Designing a minibinder against an Aspergillus mannose-binding lectin

The binder covered a surface of the Aspergillus mannose-binding lectin made of neighboring strands and the loops around them, with a mix of nonpolar and charged side chains. All structures here were modeled, so every effect on binding is a prediction, not a measurement.

Target: MPTTTTNPPHGGPGGSPFNTPHNKPIRAIRTWTGPKTDDHVSVIKGLEVFWDDDDTGIAHFVVGTRRGEQDTIEFDHGEVIIEMSIWAGSRVDSIHIRTESGHTFDAGGASGTCYAQEKLGNGILYGFLGRSGEDVDALGTYFHV

Starting binder: RDPADGDDFFYVLQPGASPEIIDRALDHYRRQYPGFDVTLLEPPSDEVDPDYRGAQRIAVRRR

The two are predicted to dock like this:
Amino acid sequence: MPTTTTNPPHGGPGGSPFNTPHNKPIRAIRTWTGPKTDDHVSVIKGLEVFWDDDDTGIAHFVVGTRRGEQDTIEFDHGEVIIEMSIWAGSRVDSIHIRTESGHTFDAGGASGTCYAQEKLGNGILYGFLGRSGEDVDALGTYFHV
Amino acid sequence: RDPADGDDFFYVLQPGASPEIIDRALDHYRRQYPGFDVTLLEPPSDEVDPDYRGAQRIAVRRR
Repeated sequence: MPTTTTNPPHGGPGGSPFNTPHNKPIRAIRTWTGPKTDDHVSVIKGLEVFWDDDDTGIAHFVVGTRRGEQDTIEFDHGEVIIEMSIWAGSRVDSIHIRTESGHTFDAGGASGTCYAQEKLGNGILYGFLGRSGEDVDALGTYFHV
Repeated sequence: RDPADGDDFFYVLQPGASPEIIDRALDHYRRQYPGFDVTLLEPPSDEVDPDYRGAQRIAVRRR
């Protein structure tokens, strides 16, 4: 059983709680971004998480709504995340990831307060926790230690 | 934004998952989310990812 460290969720109180503590590293994440109630400002509307195979038959996990622009980052096996930030206010606005091998990922809009993920463990992302409804309302992370 | 009663997250099964795999997955997530209704959904007709057309979902919904 892998040991993980948790970065607490940041964002708003809307939606319903979710938690994806998984026994495998995340292999990819996909974001869906689109406008909130005001034009021209994008937020994270949906988040899809893909793990390595497991024996439960789960292909992936989805929160929020698969609507708008999609962007995907795929991780190589053992690829180390060295920087991750989540911008949030009443909902999750954007996500930034940078890896040691030079992958970068940026999705969402320019709003919110930046919450750098302080607890990166060994840099291997295992899961997410937070709250979701039509959008992703709050988001935190699990990293391997 | 106000809390919602609907299913706002779900797990997507492998396309063609066997009844045994489906039963194990439901049992697993019912234990993980004891305060929630965990239900199997038929594949959505509006699935946008062609790799997952026909894939069933497990919805997790607050009671």

The 63-residue binder laid its first strand alongside the target's His60 to Val62. Each trial swapped binder residues in the working design, the best one so far.

Trial 1. Phe9Glu/Arg57Phe replaced a first-strand ring nestled against the target's Pro17, Phe18, Phe61 and Val63, and a third-strand arginine near its like-charged Arg66. With these swaps introduced, predicted binding weakened greatly. No reliable pose emerged. Putting a charge into that nonpolar patch was the likelier cause, though neither swap was tested alone.

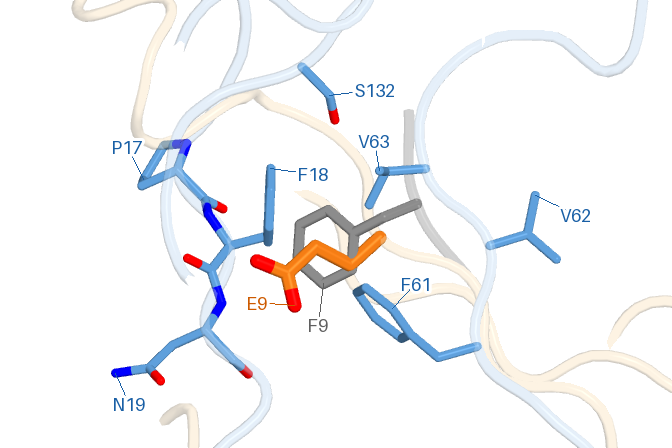
Phe9Glu laid onto the earlier pose near target Pro17, Phe18, Phe61 and Val63, with the old side chain gray, the new one orange and target residues blue. Each close-up shows one of several predicted models, with close polar atoms joined by dashes; the discussion ignores those that don't recur across predictions.

Trial 2. Ala4Tyr/Gln14Lys changed two loop residues: the alanine had no steady contact, while the glutamine lay against the target's Gly57 and Ala59, pairing backbones with Gly57. Against the working design, the variant had a large predicted advantage and was carried forward. Lys14 kept those contacts and added a salt bridge to the target's Asp53, while Tyr4 only grazed its Gly64. A positive charge plausibly suited that acidic loop, but the credit belonged to the pair.

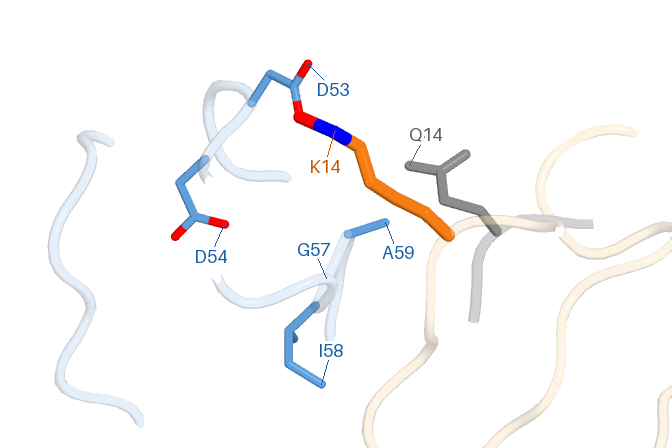
Gln14Lys beside target Asp53, Asp54, Gly57 and Ala59.

Trial 3. Asp7Asn neutralized a loop residue that brushed the target's Ser16, Ser132, Gly133 and Glu134. The working design was outperformed in predicted binding, and the swap was kept. Asn7 made no steady contact, but the binder's Arg1 and Asp2 reached the target's Arg67 and Arg66. Removing a negative charge near Glu134 may have eased repulsion.

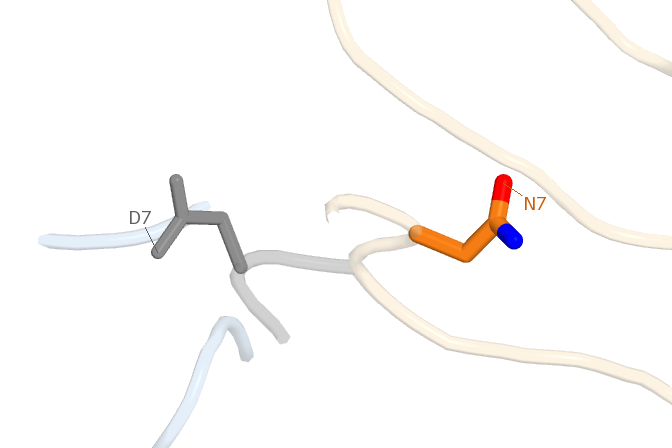
Asp7Asn, with the old binder laid onto the new pose and no target residue close enough to draw.

Trial 4. Arg24Lys/Ala59Leu altered a helix arginine that grazed the target's Asp55 and a third-strand alanine with no steady contact. The pair was evaluated, and the predicted effect was unfavorable. Neither new side chain engaged the target. The contacts of binder Arg1 and Asp2 vanished while backbone hydrogen bonds appeared elsewhere, leaving no clear explanation.

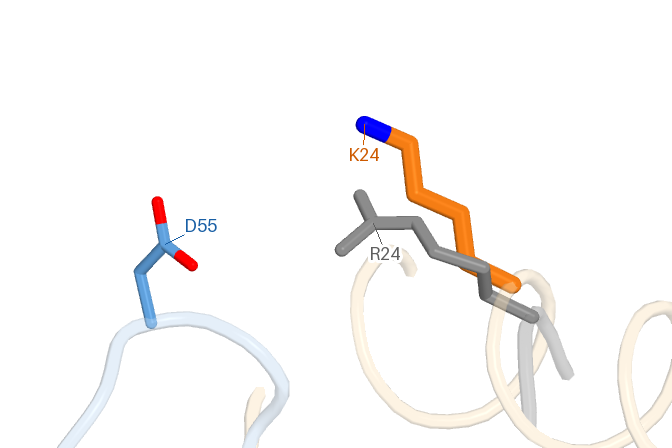
Arg24Lys near target Asp55.

Trial 5. Phe10Met/Leu13Phe/Asp51Glu changed first-strand residues resting on the target's Val62 and Ile58, and a loop aspartate that bridged to its Arg30 and touched Phe50. Predicted binding went down sharply. Met10 kept the backbone bond to Val62 but lost the packing, Phe13 spread onto the target's Gly57, and Glu51 lost both contacts. Either loss could have mattered.

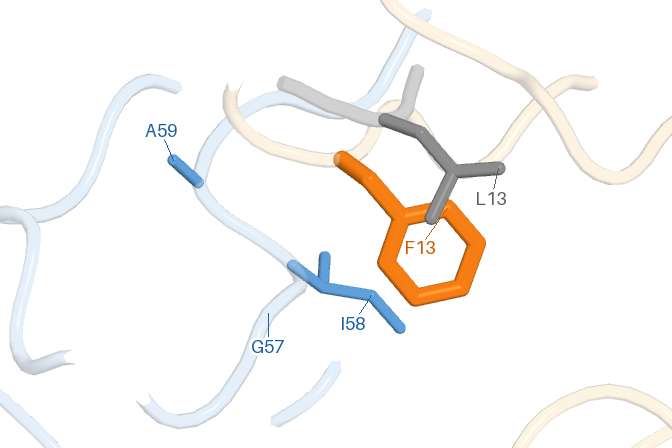
Leu13Phe beside target Gly57, Ile58 and Ala59.

Trial 6. Tyr11Met/Lys14Arg/Glu47Lys replaced a strand tyrosine lying on the target's Thr20, Ile58 and Phe61, and the loop partners of its Asp53 and Arg66. Once these went in, modeled binding became much weaker. Met11 still touched Ile58 and Phe61, but both salt bridges disappeared, and Arg14 approached the target's positive Lys24. Poorer charge matching probably contributed.

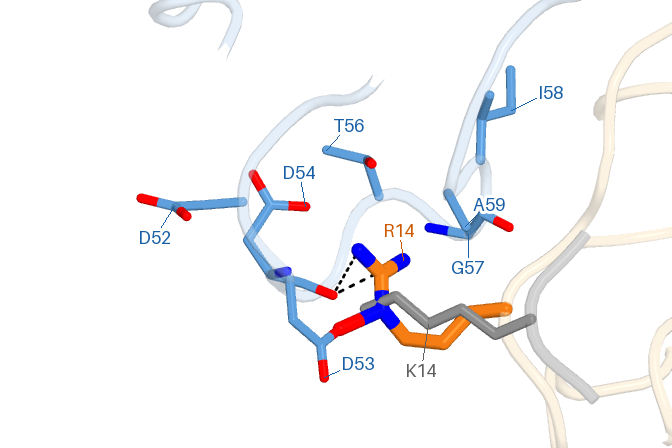
Lys14Arg beside the target loop containing Asp52, Asp53, Asp54 and Gly57.

Trial 7. Leu41Glu/Tyr52Leu/Ala59Leu changed two strand residues without steady contacts and a loop tyrosine that hydrogen-bonded to the target's Glu48 and His60 and leaned on Val62 and Arg66. The predicted advantage went to the variant, which became the working design. Leu52 touched only the target's His60 and Arg66, and the other two stayed uninvolved. Binder Gly6 and Tyr11 gained hydrogen bonds to the backbone of target Glu134 and Asn19. The tyrosine's bonds seemed dispensable, but the contacts did not explain the gain.

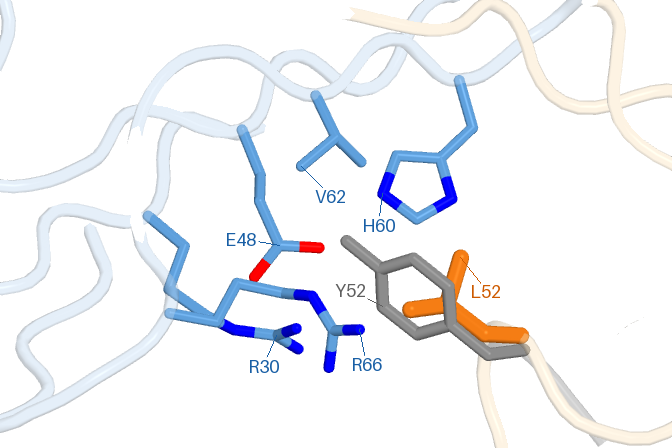
Tyr52Leu among target Arg30, Glu48, His60, Val62 and Arg66.

Trial 8. Arg24Lys/Gly54Asp/Arg62Val altered helix and loop residues without steady contacts, plus a third-strand arginine hydrogen-bonded to the target's Gly15 and Ser16. The working design was matched in predicted binding and stayed in place. Lys24 and Asp54 engaged nothing, and the new valine merely brushed Ser16, suggesting that the arginine's bonds added little.

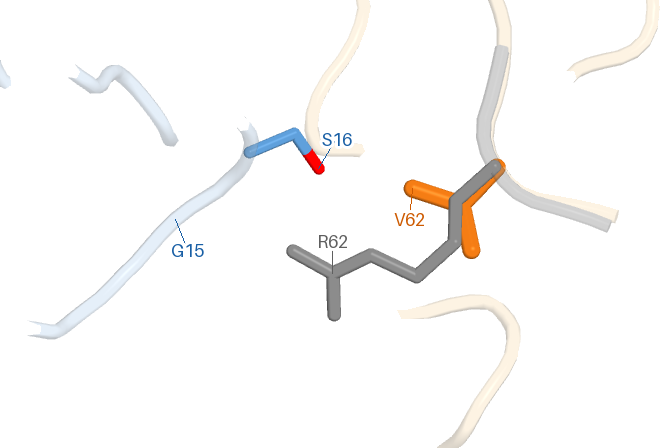
Arg62Val near target Gly15 and Ser16.

Trial 9. Ile21Phe/Glu47Ser/Arg62Lys replaced a helix residue skimming the target's Thr56 and Gly57, the partner of its Arg66, and the arginine bonded to its Gly15 and Ser16. On evaluation, the prediction was strongly unfavorable. Ser47 lost the salt bridge and Lys62 the hydrogen bonds. Phe21 settled on the target's Gly57 and Ile58, while binder Leu13 left Ile58. Crowding by the ring and the missing charge were both plausible causes.

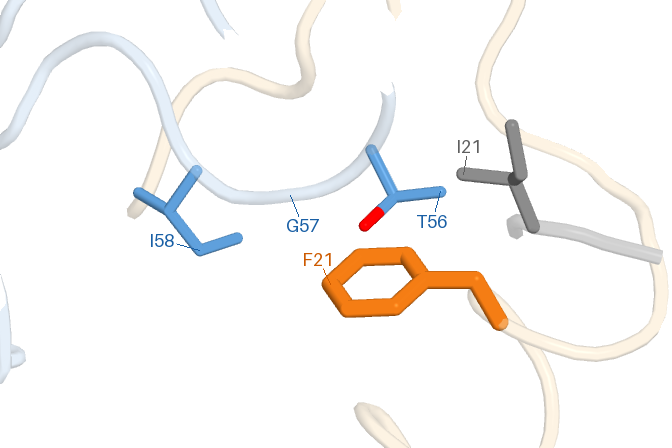
Ile21Phe beside target Thr56, Gly57 and Ile58.

Trial 10. Asp2Lys reversed the charge of a loop residue that by then had no steady contact. Predicted binding stayed put, and the swap was not kept. Lys2 was equally uninvolved, presumably too far from the target for its charge to count.

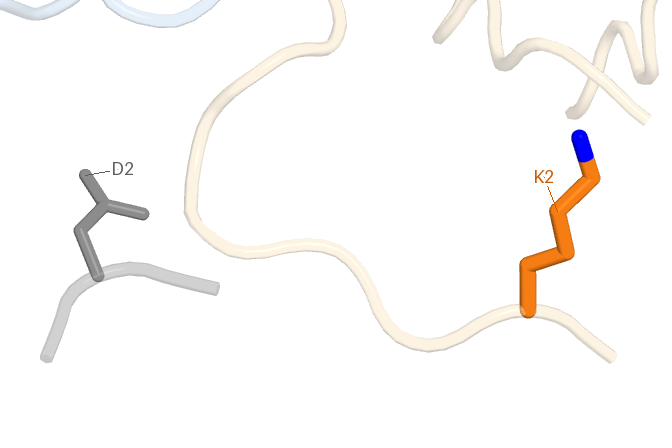
Asp2Lys, with the old binder laid onto the new pose and no target residue near enough to show.

Trial 11. Val48Thr/Arg62Val changed a loop valine without steady contacts and the arginine bonded to the target's Gly15 and Ser16. With both introduced, expected binding stayed about the same, so neither was adopted. Thr48 touched nothing steadily and the new valine again grazed Ser16, reinforcing the view that the arginine was optional.

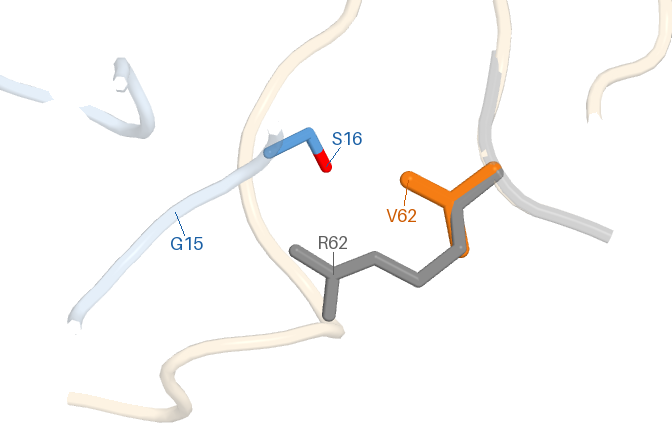
Arg62Val alongside target Gly15 and Ser16.

Trial 12. Asp2Tyr/Leu13Asn replaced the uninvolved aspartate and the strand leucine resting on the target's Ile58. The working design held a large predicted advantage. The variant could not be placed with confidence. Since position 2 had tolerated lysine, a polar amide facing Ile58 was the stronger suspect.

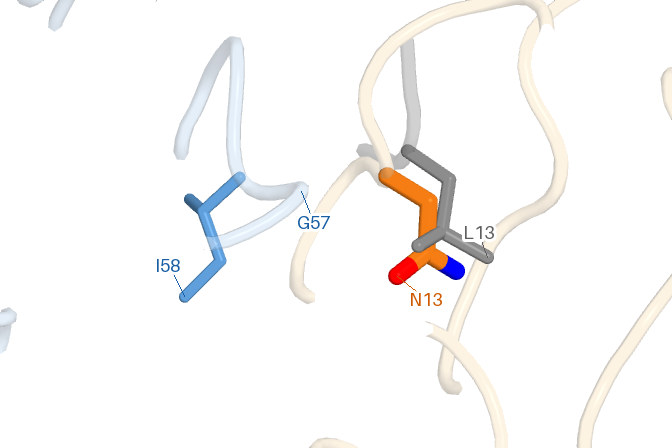
Leu13Asn near target Gly57 and Ile58.

Trial 13. Glu47Asp shortened the loop side chain bridging to the target's Arg66. The working design remained the better predicted binder. The salt bridge survived, but binder Leu52 lost Arg66 and Gly6 lost its bond to target Glu134. The shorter reach may have shifted the surrounding contacts.

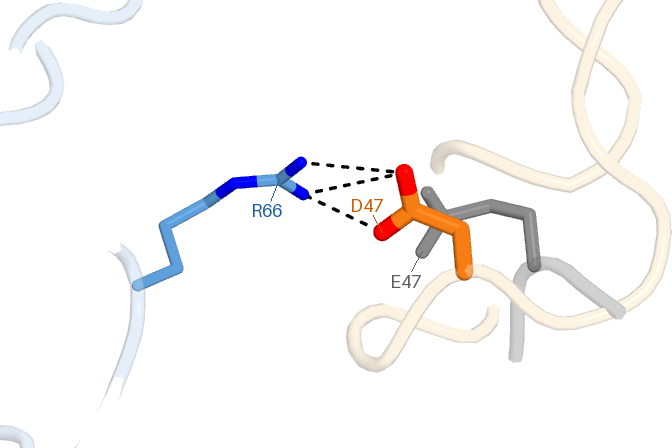
Glu47Asp facing target Arg66.

Trial 14. Gly6His/Gln32Asn/Tyr33Met changed a loop glycine bonded to the target's Glu134 and two residues at the helix end bonded to its Asn19 backbone, the tyrosine also touching Phe18. The predicted verdict was strongly unfavorable, with no dependable pose. Lost glycine flexibility, a shorter amide or the missing hydroxyl could each have contributed.

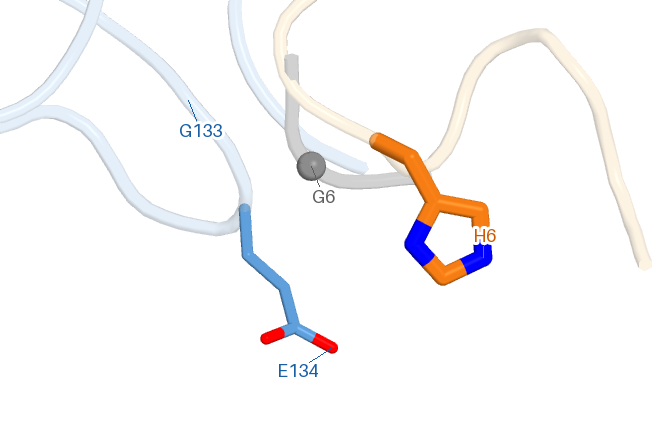
Gly6His near target Gly133 and Glu134.

Trial 15. Asn7Asp/Tyr11Thr/Leu52Trp altered an asparagine skimming the target's Glu134 loop, the tyrosine touching its Asn19, Ile58 and Phe61, and the leucine on its His60 and Arg66. Modeled binding fell steeply, and the pose was uncertain. Aspartate undid the swap from trial 3, threonine probably covered too little surface, and tryptophan may have been too bulky.

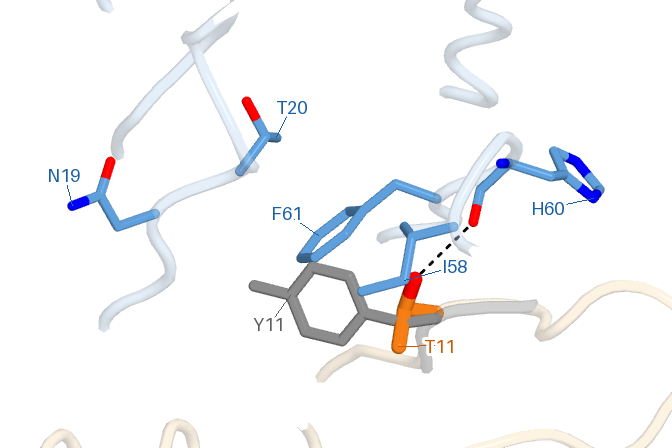
Tyr11Thr among target Asn19, Thr20, Ile58, His60 and Phe61.

Trial 16. Asp2Ser/Phe10Tyr/Leu13Gln replaced the uninvolved aspartate and the strand residues on the target's Val62 and Ile58. With these introduced, predicted binding weakened greatly, and no convincing complex formed. A polar residue again faced Ile58, though the hydroxyl added at position 10 could also have been costly.

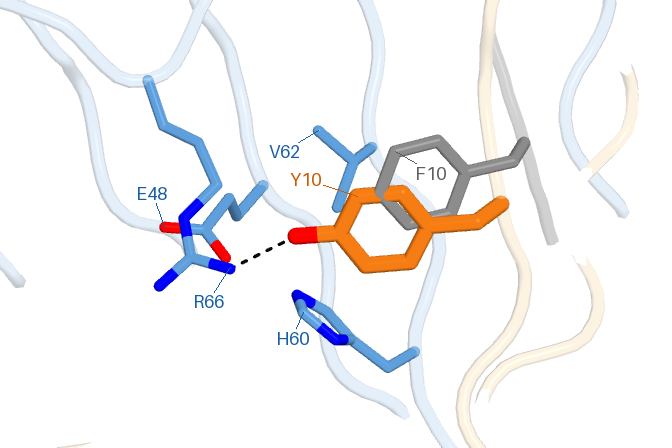
Phe10Tyr near target Glu48, His60, Val62 and Arg66.

Trial 17. Asp49Asn/Arg62Lys changed a loop aspartate, bridged to the target's Arg30 and close to its Glu48, and the arginine bonded to its Gly15 and Ser16. The predicted advantage lay heavily with the working design, and the variant had no trustworthy pose. Because position 62 had tolerated valine, the neutralized aspartate was the likelier cause, although lysine was never tested alone.

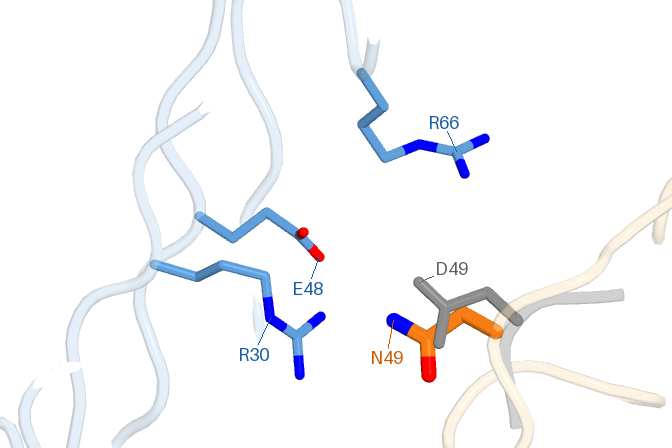
Asp49Asn laid onto the earlier pose near target Arg30, Glu48 and Arg66.

Trial 18. Phe10Ser removed the strand ring lying on the target's Val62. The working design was by far the better predicted binder. Ser10 kept its backbone bond but lost the packing, and binder Gln32 and Tyr33 lost contacts with target Asn19 and Phe18, respectively. Strand pairing apparently needed side-chain packing to support it.

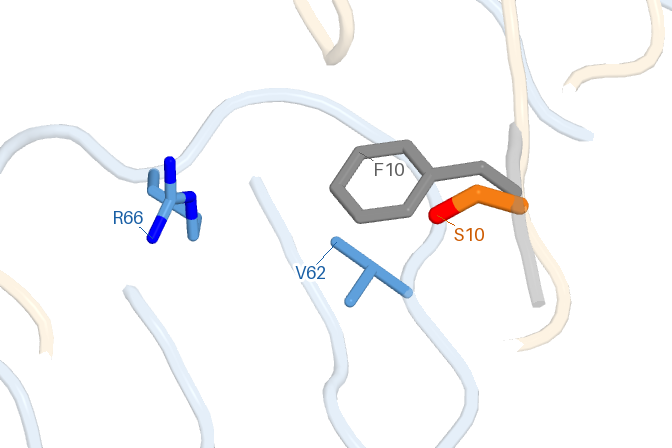
Phe10Ser beside target Val62 and Arg66.

The best design overall came from trial 7 and carried Ala4Tyr/Asp7Asn/Gln14Lys/Leu41Glu/Tyr52Leu/Ala59Leu. It had a confidently modeled interface and was predicted to bind far better than the start.

Final binder: RDPYDGNDFFYVLKPGASPEIIDRALDHYRRQYPGFDVTLEEPPSDEVDPDLRGAQRILVRRR

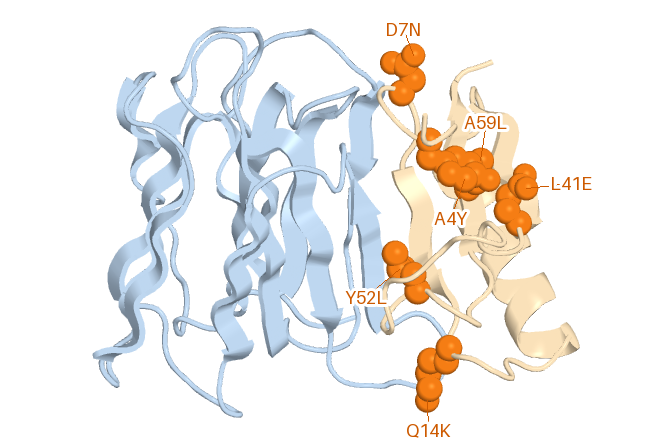
The final complex, with the target pale blue, the binder pale orange and side chains that differ from the start as orange spheres.

For this target, the predictions favored a binder strand paired with target Gly57, His60 and Val62 and lined with large, mostly nonpolar side chains: Phe9 on the target's Pro17, Phe18, Phe61 and Val63, Phe10 on its Val62, and Tyr11 and Leu13 on its Ile58. Around that core, they favored binder Lys14 facing target Asp53, Glu47 reaching Arg66, Asp49 and Asp51 facing Arg30, and a neutral residue at binder position 7. Binder positions 2, 48, 54 and 62 appeared more forgiving.

The predictions argued against making the strand's contact residues small or polar, and against shortening, neutralizing or reversing the acids facing the target's arginines. Among the retained or rejected interface swaps, only those at binder positions 7, 10 and 47 were tested singly, so the other preferences remained inferences from combined swaps.